# A nanobody against a DUF4219 domain-containing protein from Agaricales

Target sequence: MSDTTSTNVYRIDPLLGAENYAVWKIKMTDILTDQSLLEYADGSSKPPEKDDAALAAWKTKDRKALSTIRLRVGDGPLVYIAGATTSKQAWDALSVDVRSA

Starting nanobody: EVQLVESGGGLVQPGGSLRLSCAASGRTSSIDLIGWFRQAPGQEREFVALIDWGGDITDYSDSAKGRFTISRDNAKNTVYLQMNSLKPEDTGVYFCAAIAANSVEFDYWGQGTQVTVSS

A model of the two together, with the target as the first chain:
Amino acid sequence: MSDTTSTNVYRIDPLLGAENYAVWKIKMTDILTDQSLLEYADGSSKPPEKDDAALAAWKTKDRKALSTIRLRVGDGPLVYIAGATTSKQAWDALSVDVRSA
Amino acid sequence: EVQLVESGGGLVQPGGSLRLSCAASGRTSSIDLIGWFRQAPGQEREFVALIDWGGDITDYSDSAKGRFTISRDNAKNTVYLQMNSLKPEDTGVYFCAAIAANSVEFDYWGQGTQVTVSS
């Protein structure tokens, strides 16, 4: 069986705007924490500089974090992160551009 | 404990294709990321391609992009590397390697399979 059952237990209402940002952020933080991906989104994990294998793994984990965030953002706010190439870029952009909109 | 066994290597002419397989056994549910590395004689091992075990996130080295495709068949606990448009510089031993769910290190390695691209 594929790993879709673990993805389904993380189903939350997508981010729609300022009206649901605070609750969305709490739930999204819990999802990322449970998957051991929060450190990529909050920037506390830095890409390694000298080990190509470790860098490849870091990039793959970061893209999983980015995908996890993007899949739970509604079409409207998605425009704020369409150009983000790291999970930290997306995480920060939503904090700046959606919370106050 | 996870065990990885590569197969599918061989001798091929430039421009040819090969498909490598990596069969995983043991505690395969603990695998988070799995992929391929290669090592040419006298050179350091280099990253080729990586896929998450349960999803569709992939990453490729610059030399692999556009020519190689990594895929998985989790019903068979197997990861594939489809290599097209092979060049002599692709020659080397190809290793399957995996990261467990609670790790950031490639802790599991196969024995390798030889790929030789020569006319």
């Amino acid at each position: 069986m594929s790993d879709t059952t673990s993805t389904n237990v993380y189903r939350i209402d997508p981010l729609l705007g300022a009206e649901n940002y605070a609750v969305w952020k709490i739930k999204m933080t819990d999802i990322l924490t449970d998957q051991s991906l929060l450190e990529y989104a909050d920037g506390s994990s830095k890409p390694p500089e000298k080990d190509d294998a470790a860098l490849a793994a870091w990039k793959t984990k970061d893209r999983k974090a980015l995908s996890t965030i993007r899949l739970r953002v509604g079409d409207g706010p998605l425009v704020y992160i369409a150009g983000a190439t790291t999970s930290k870029q997306a995480w920060d952009a939503l904090s700046v551009d959606v919370r106050s909109a | 404990e996870v065990q990885l066994v590569e197969s599918g290597g061989g001798l091929v002419q430039p421009g040819g294709s090969l498909r490598l397989s990596c069969a995983a056994s043991g505690r395969t549910s603990s695998i988070d990321l799995i992929g391929w590395f290669r090592q040419a004689p006298g050179q350091e091992r280099e990253f080729v391609a990586l896929i998450d075990w349960g999803g569709d996130i992939t990453d490729y080295s610059d030399s692999a992009k556009g020519r190689f495709t990594i895929s998985r068949d989790n019903a068979k606990n197997t990861v594939y590397l489809q290599m097209n448009s092979l060049k002599p510089e692709d020659t080397g031993v190809y290793f399957c390697a995996a990261i467990a769910a609670n790790s950031v290190e490639f802790d599991y390695w196969g024995q390798g399979t030889q790929v030789t691209v020569s006319s």

The site was mostly helical. Target residues A53, A54, A56 and A57 formed an alanine patch, followed by W58, T60 and the basic K59, K61, R63 and K64. Helical Y40 and loop residues S2, S36, P48 and D51 completed it.

All structures and binding effects here were model predictions, and experiments might show something different. Numbering runs sequentially along each chain, without an antibody scheme. Every substitution was in the nanobody, and each mutant was compared with the parent sequence, meaning the best design up to that point.

## The CDR1 and CDR2 contacts

L33P replaced a CDR1 leucine that packed against target A57, T60 and K61. The bottom line was poorer predicted binding, and the substitution was dropped. No reliable pose emerged. Proline probably could not reach across the surface that leucine covered, and it may also have distorted the backbone.

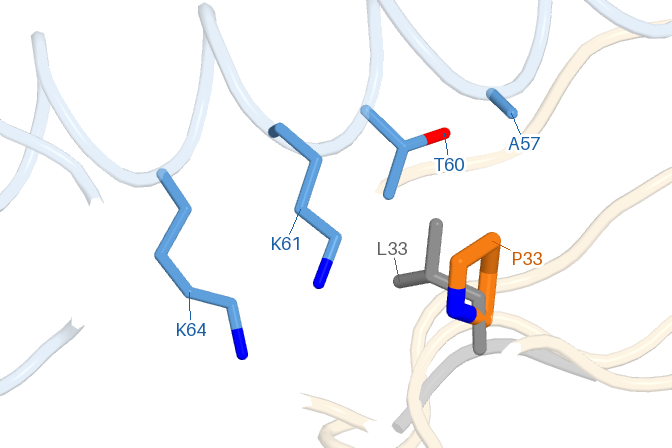
L33P near target A57, T60, K61 and K64, with the old side chain in gray, the new one in orange and target residues in blue. Here and below, any dashes link polar atoms that lie close in one sampled model; the text counts only contacts that most of the models share.

T58A trimmed a CDR2 threonine whose backbone hydrogen-bonded to target R63. Relative to the parent sequence, predicted binding was about the same, and threonine stayed. Alanine kept the hydrogen bond, and nanobody D52 gained a salt bridge with target K64. A bond made through the backbone presumably had little need of the threonine side chain.

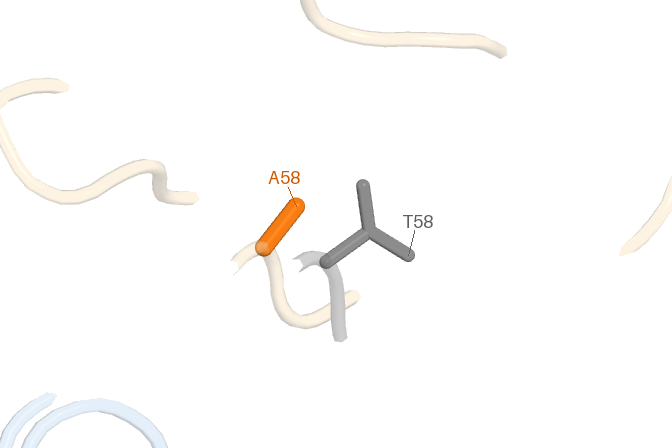
T58A, with no target residue close enough to be drawn.

D52K reversed the charge of a CDR2 aspartate that lay against target K64. All told, this mutant was predicted to bind far more weakly and was discarded. It could not be placed with confidence. The likely cause was repulsion between the new lysine and an already basic part of the target.

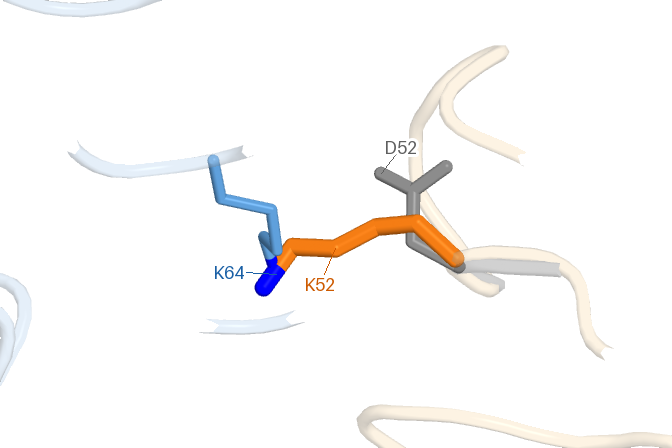
D52K laid onto the earlier design's pose, beside target K64.

L50Y put an aromatic ring in place of the CDR2 leucine resting on target A56 and A57. For this mutant, computed binding was much lower, so leucine remained. Its pose was uncertain. Alanines let a partner come close to the helix backbone, which probably left too little room for a rigid tyrosine.

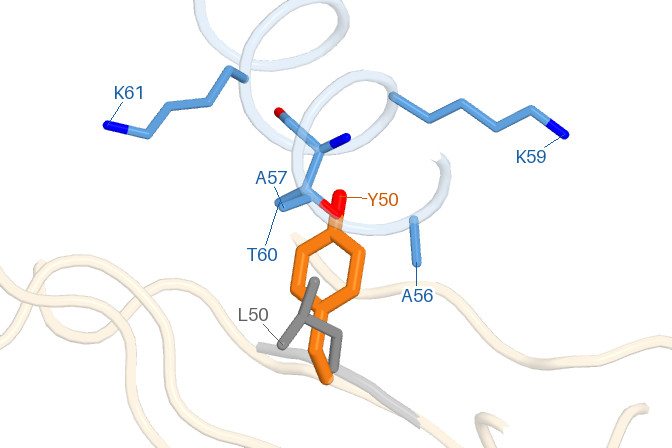
L50Y laid onto the earlier design's pose, with target A56, A57, K59, T60 and K61.

D32W exchanged the CDR1 aspartate that formed salt bridges with target K61 and K64. The result was far poorer predicted binding, and the starting design remained the parent sequence. No dependable complex was found. Tryptophan could not pair with either lysine by charge, and its bulk may have added to the cost.

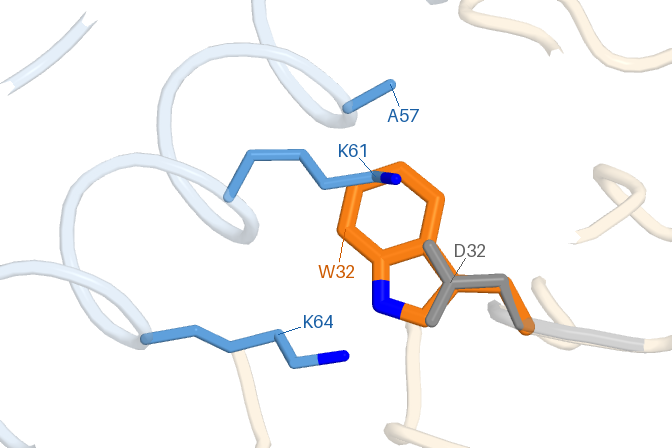
D32W laid onto the earlier design's pose, with target A57, K61 and K64.

## The loops around target T60, K61 and K64

A101P changed a CDR3 alanine that only grazed target K61. Against the parent sequence, predicted binding improved, and the substitution was carried forward. The proline made a backbone hydrogen bond to that lysine. Because proline restricts backbone rotation, it may have held the loop with a carbonyl turned toward the lysine's amino group.

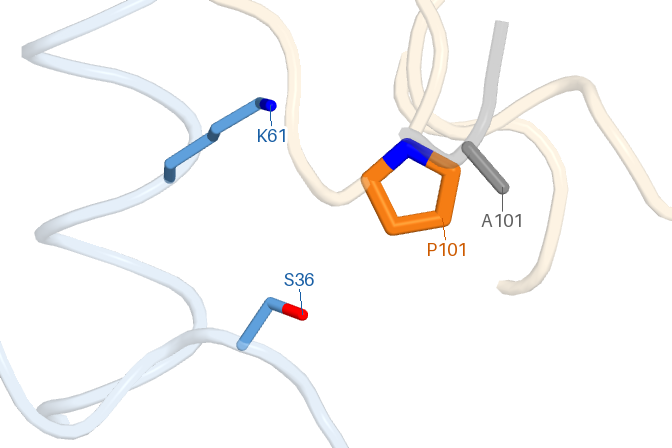
A101P with target S36 and K61.

I31V and I57L came together. In CDR1, I31 had no persistent target contact, while in CDR2, I57 packed against target R63 and K64 in the current parent sequence. Overall, the pair was predicted to bind more strongly, and both were kept.

V31 still made no lasting contact, but L57 reached target T60 as well as R63 and K64. Nanobody F47 gained packing against target A53, nanobody L50 against T60 and nanobody D59 against A56, while nanobody F106 lost its contact with target A57. Leucine's different branching may have let CDR2 settle closer, although neither substitution was tested alone.

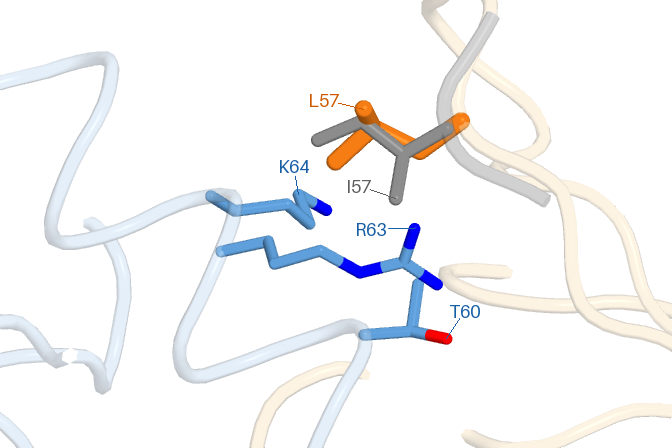
I57L with target T60, R63 and K64.

L33Y enlarged the CDR1 leucine that covered target A57, T60 and K61. For this substitution, modelled binding was much lower, and it was not retained. The mutant had no convincing pose. Taken with the proline result, this suggested a space suited to leucine's shape, in which a longer, flat ring did not fit.

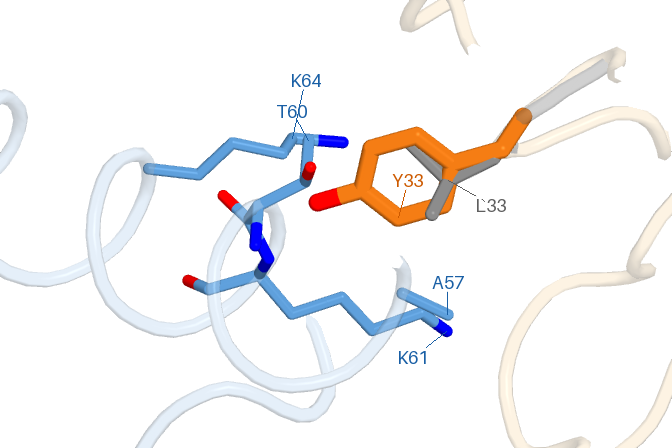
L33Y laid onto the earlier design's pose, with target A57, T60, K61 and K64.

L57P and P101S altered the CDR2 leucine on target T60, R63 and K64 and the CDR3 proline hydrogen-bonded to target K61. The bottom line was far poorer predicted binding, and both were dropped.

P57 still touched the same target residues, but S101 had no stable contact. Nanobody A100 also lost a backbone hydrogen bond to target K61, and nanobody L50 lost its packing on target T60. A looser CDR3 would fit these changes, though proline could equally have strained CDR2.

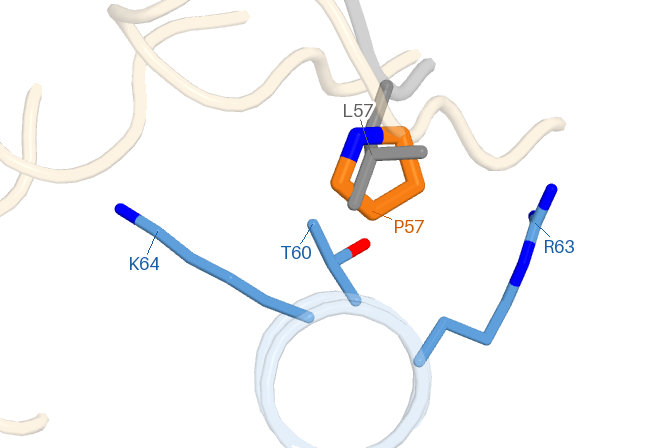
L57P with target T60, R63 and K64.

D32P and F106W replaced the CDR1 aspartate paired with target K61 and K64 and the CDR3 phenylalanine packed on target A53. Relative to the parent sequence, predicted binding deteriorated sharply, and neither was kept. No trustworthy pose was obtained. As with D32W, losing the negative charge was a plausible cause, but the effects of the proline and the larger ring could not be separated.

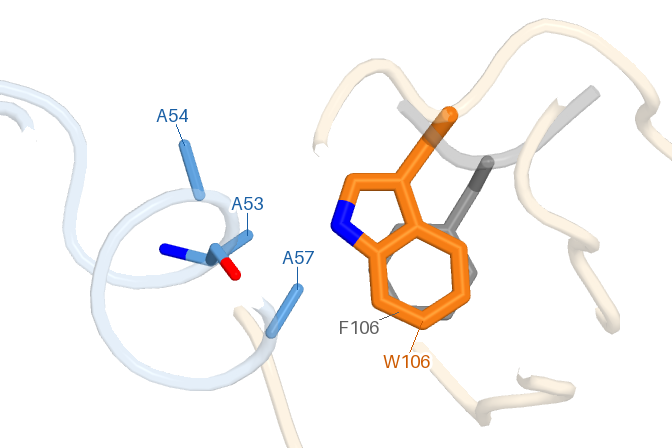
F106W with target A53, A54 and A57.

L33G removed the side chain that lay across target A57, T60 and K61. All told, the mutant was predicted to bind much more weakly and was set aside. Its placement was again unreliable. Glycine probably left a gap and loosened the backbone. With proline, tyrosine and glycine all disfavored, the position appeared to need a medium-sized aliphatic side chain.

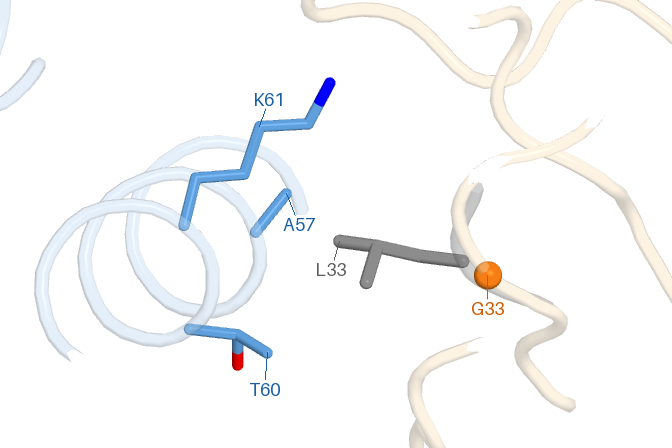
L33G laid onto the earlier design's pose, with target A57, T60 and K61.

## The alanine patch and the edges of the site

D59W replaced a CDR2 aspartate that packed on target A56 and formed a salt bridge with target K59. For this mutant, computed binding was far lower, and aspartate stayed. No pose could be assigned confidently. The substitution removed a charge partner and probably crowded the helix as well.

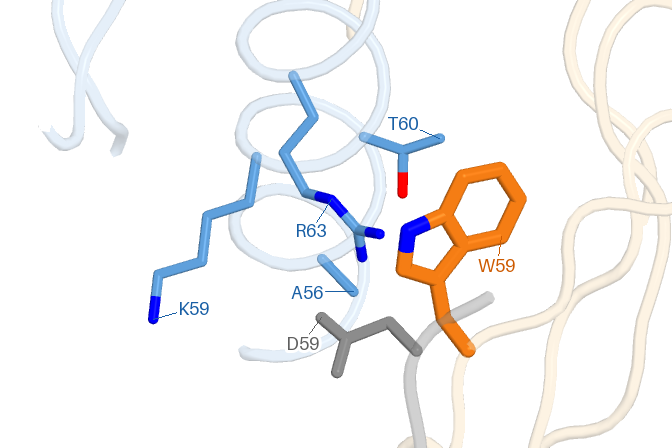
D59W with target A56, K59, T60 and R63.

L50V and S103Q changed the CDR2 leucine on target A56, A57 and T60 and a CDR3 serine whose backbone hydrogen-bonded to target K61. The net result was poorer predicted binding, so the parent sequence stood.

Q103 kept the hydrogen bond, whereas V50 only brushed target A56 and T60, and nanobody L57 lost contact with that threonine. Valine may have been too short where tyrosine had seemed too large, although a cost from glutamine could not be excluded.

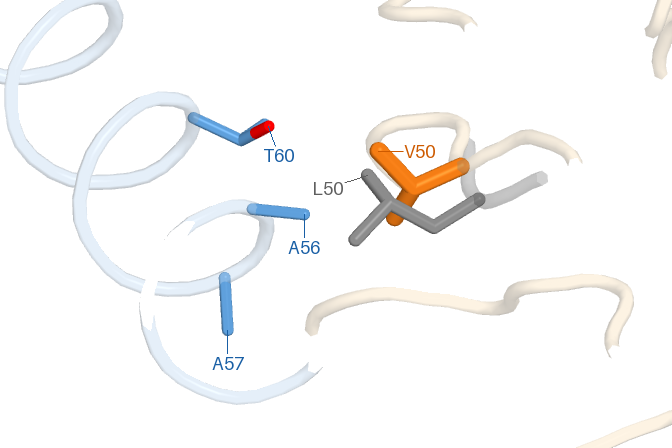
L50V with target A56, A57 and T60.

G54S added a small polar side chain at a CDR2 position with no regular target contact. Compared with the parent sequence, predicted binding was essentially unchanged, and glycine was retained. Serine formed no lasting contact either, consistent with a position outside the main interface.

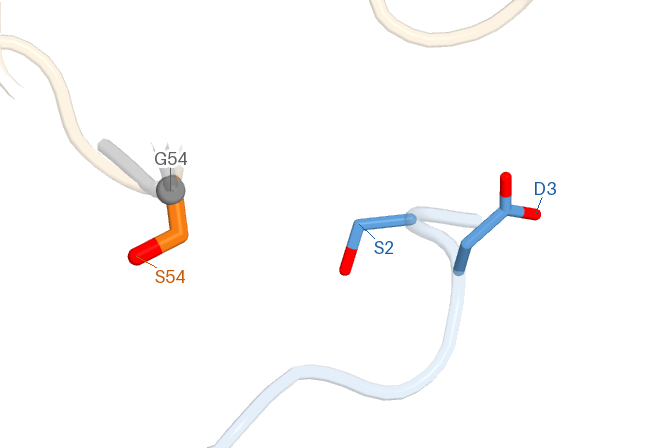
G54S with target S2 and D3.

I99V shortened a CDR3 isoleucine that lightly touched target A57 and K61. On balance, this mutant was predicted to bind more strongly, and it became the parent sequence. Valine touched the same residues just as lightly, so the contacts did not explain the gain.

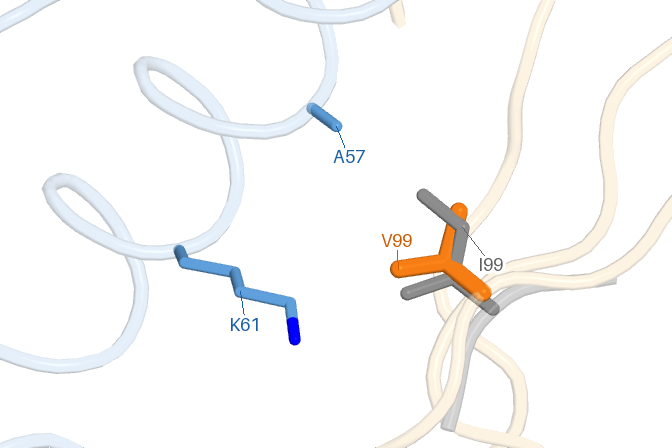
I99V with target A57 and K61.

P101W and V104Y placed aromatic rings in CDR3, where the proline hydrogen-bonded to target K61 and the valine packed on target A57 and W58. For this pair, predicted binding was lower, and neither was adopted.

W101 kept the backbone bond and added packing on target K64. Y104 touched target P48 and A54 as well as A57 and W58, and nanobody D52 gained a salt bridge with target K64. These extra contacts did not account for the decline. Lost loop rigidity or crowding by either ring might have outweighed them.

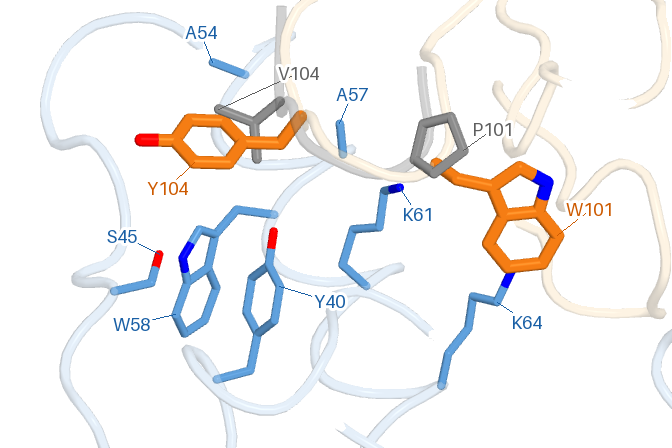
P101W and V104Y with target Y40, S45, A54, A57, W58, K61 and K64.

## What the target wants from a binder

The best design carried I31V, I57L, I99V and A101P. It was predicted to bind far better than the starting nanobody, with a confidently modelled interface.

Final nanobody: EVQLVESGGGLVQPGGSLRLSCAASGRTSSVDLIGWFRQAPGQEREFVALIDWGGDLTDYSDSAKGRFTISRDNAKNTVYLQMNSLKPEDTGVYFCAAVAPNSVEFDYWGQGTQVTVSS

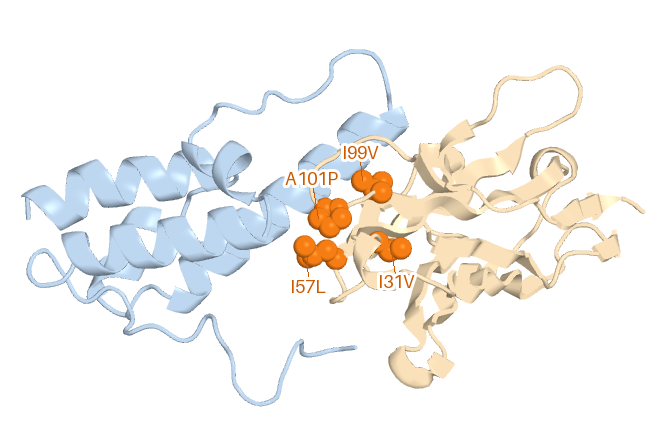
The whole final complex, with the target in pale blue, the nanobody in pale orange and the side chains that differ from the start as orange spheres.

The predictions favored close hydrophobic packing along the target helix. Nanobody L33 and L50 covered target A56, A57, T60 and K61 between them, and nanobody L57 lay on target T60, R63 and K64. Nanobody F37, F47 and F106 met target A53, and nanobody V104 rested on target A57 and W58, though none of these was varied alone.

For the target's lysines, the predictions favored acidic partners: nanobody D32 for K61 and K64, and nanobody D59 for K59. Backbone hydrogen bonds ran from nanobody T58 to target R63 and from nanobody A100, P101 and S103 to target K61. In CDR3, proline was preferred at 101 and valine at 99. Nanobody E105 remained close to the like-charged target D51, an untested place to seek improvement.

Small changes at nanobody positions 54 and 58 were tolerated. The predictions argued against a positive charge at 52, losing the aspartate at 32 or 59, and shrinking or enlarging the leucine at 33 or 50. Every mutant that introduced an aromatic ring or enlarged one was predicted to bind more weakly, even when it touched more of the target.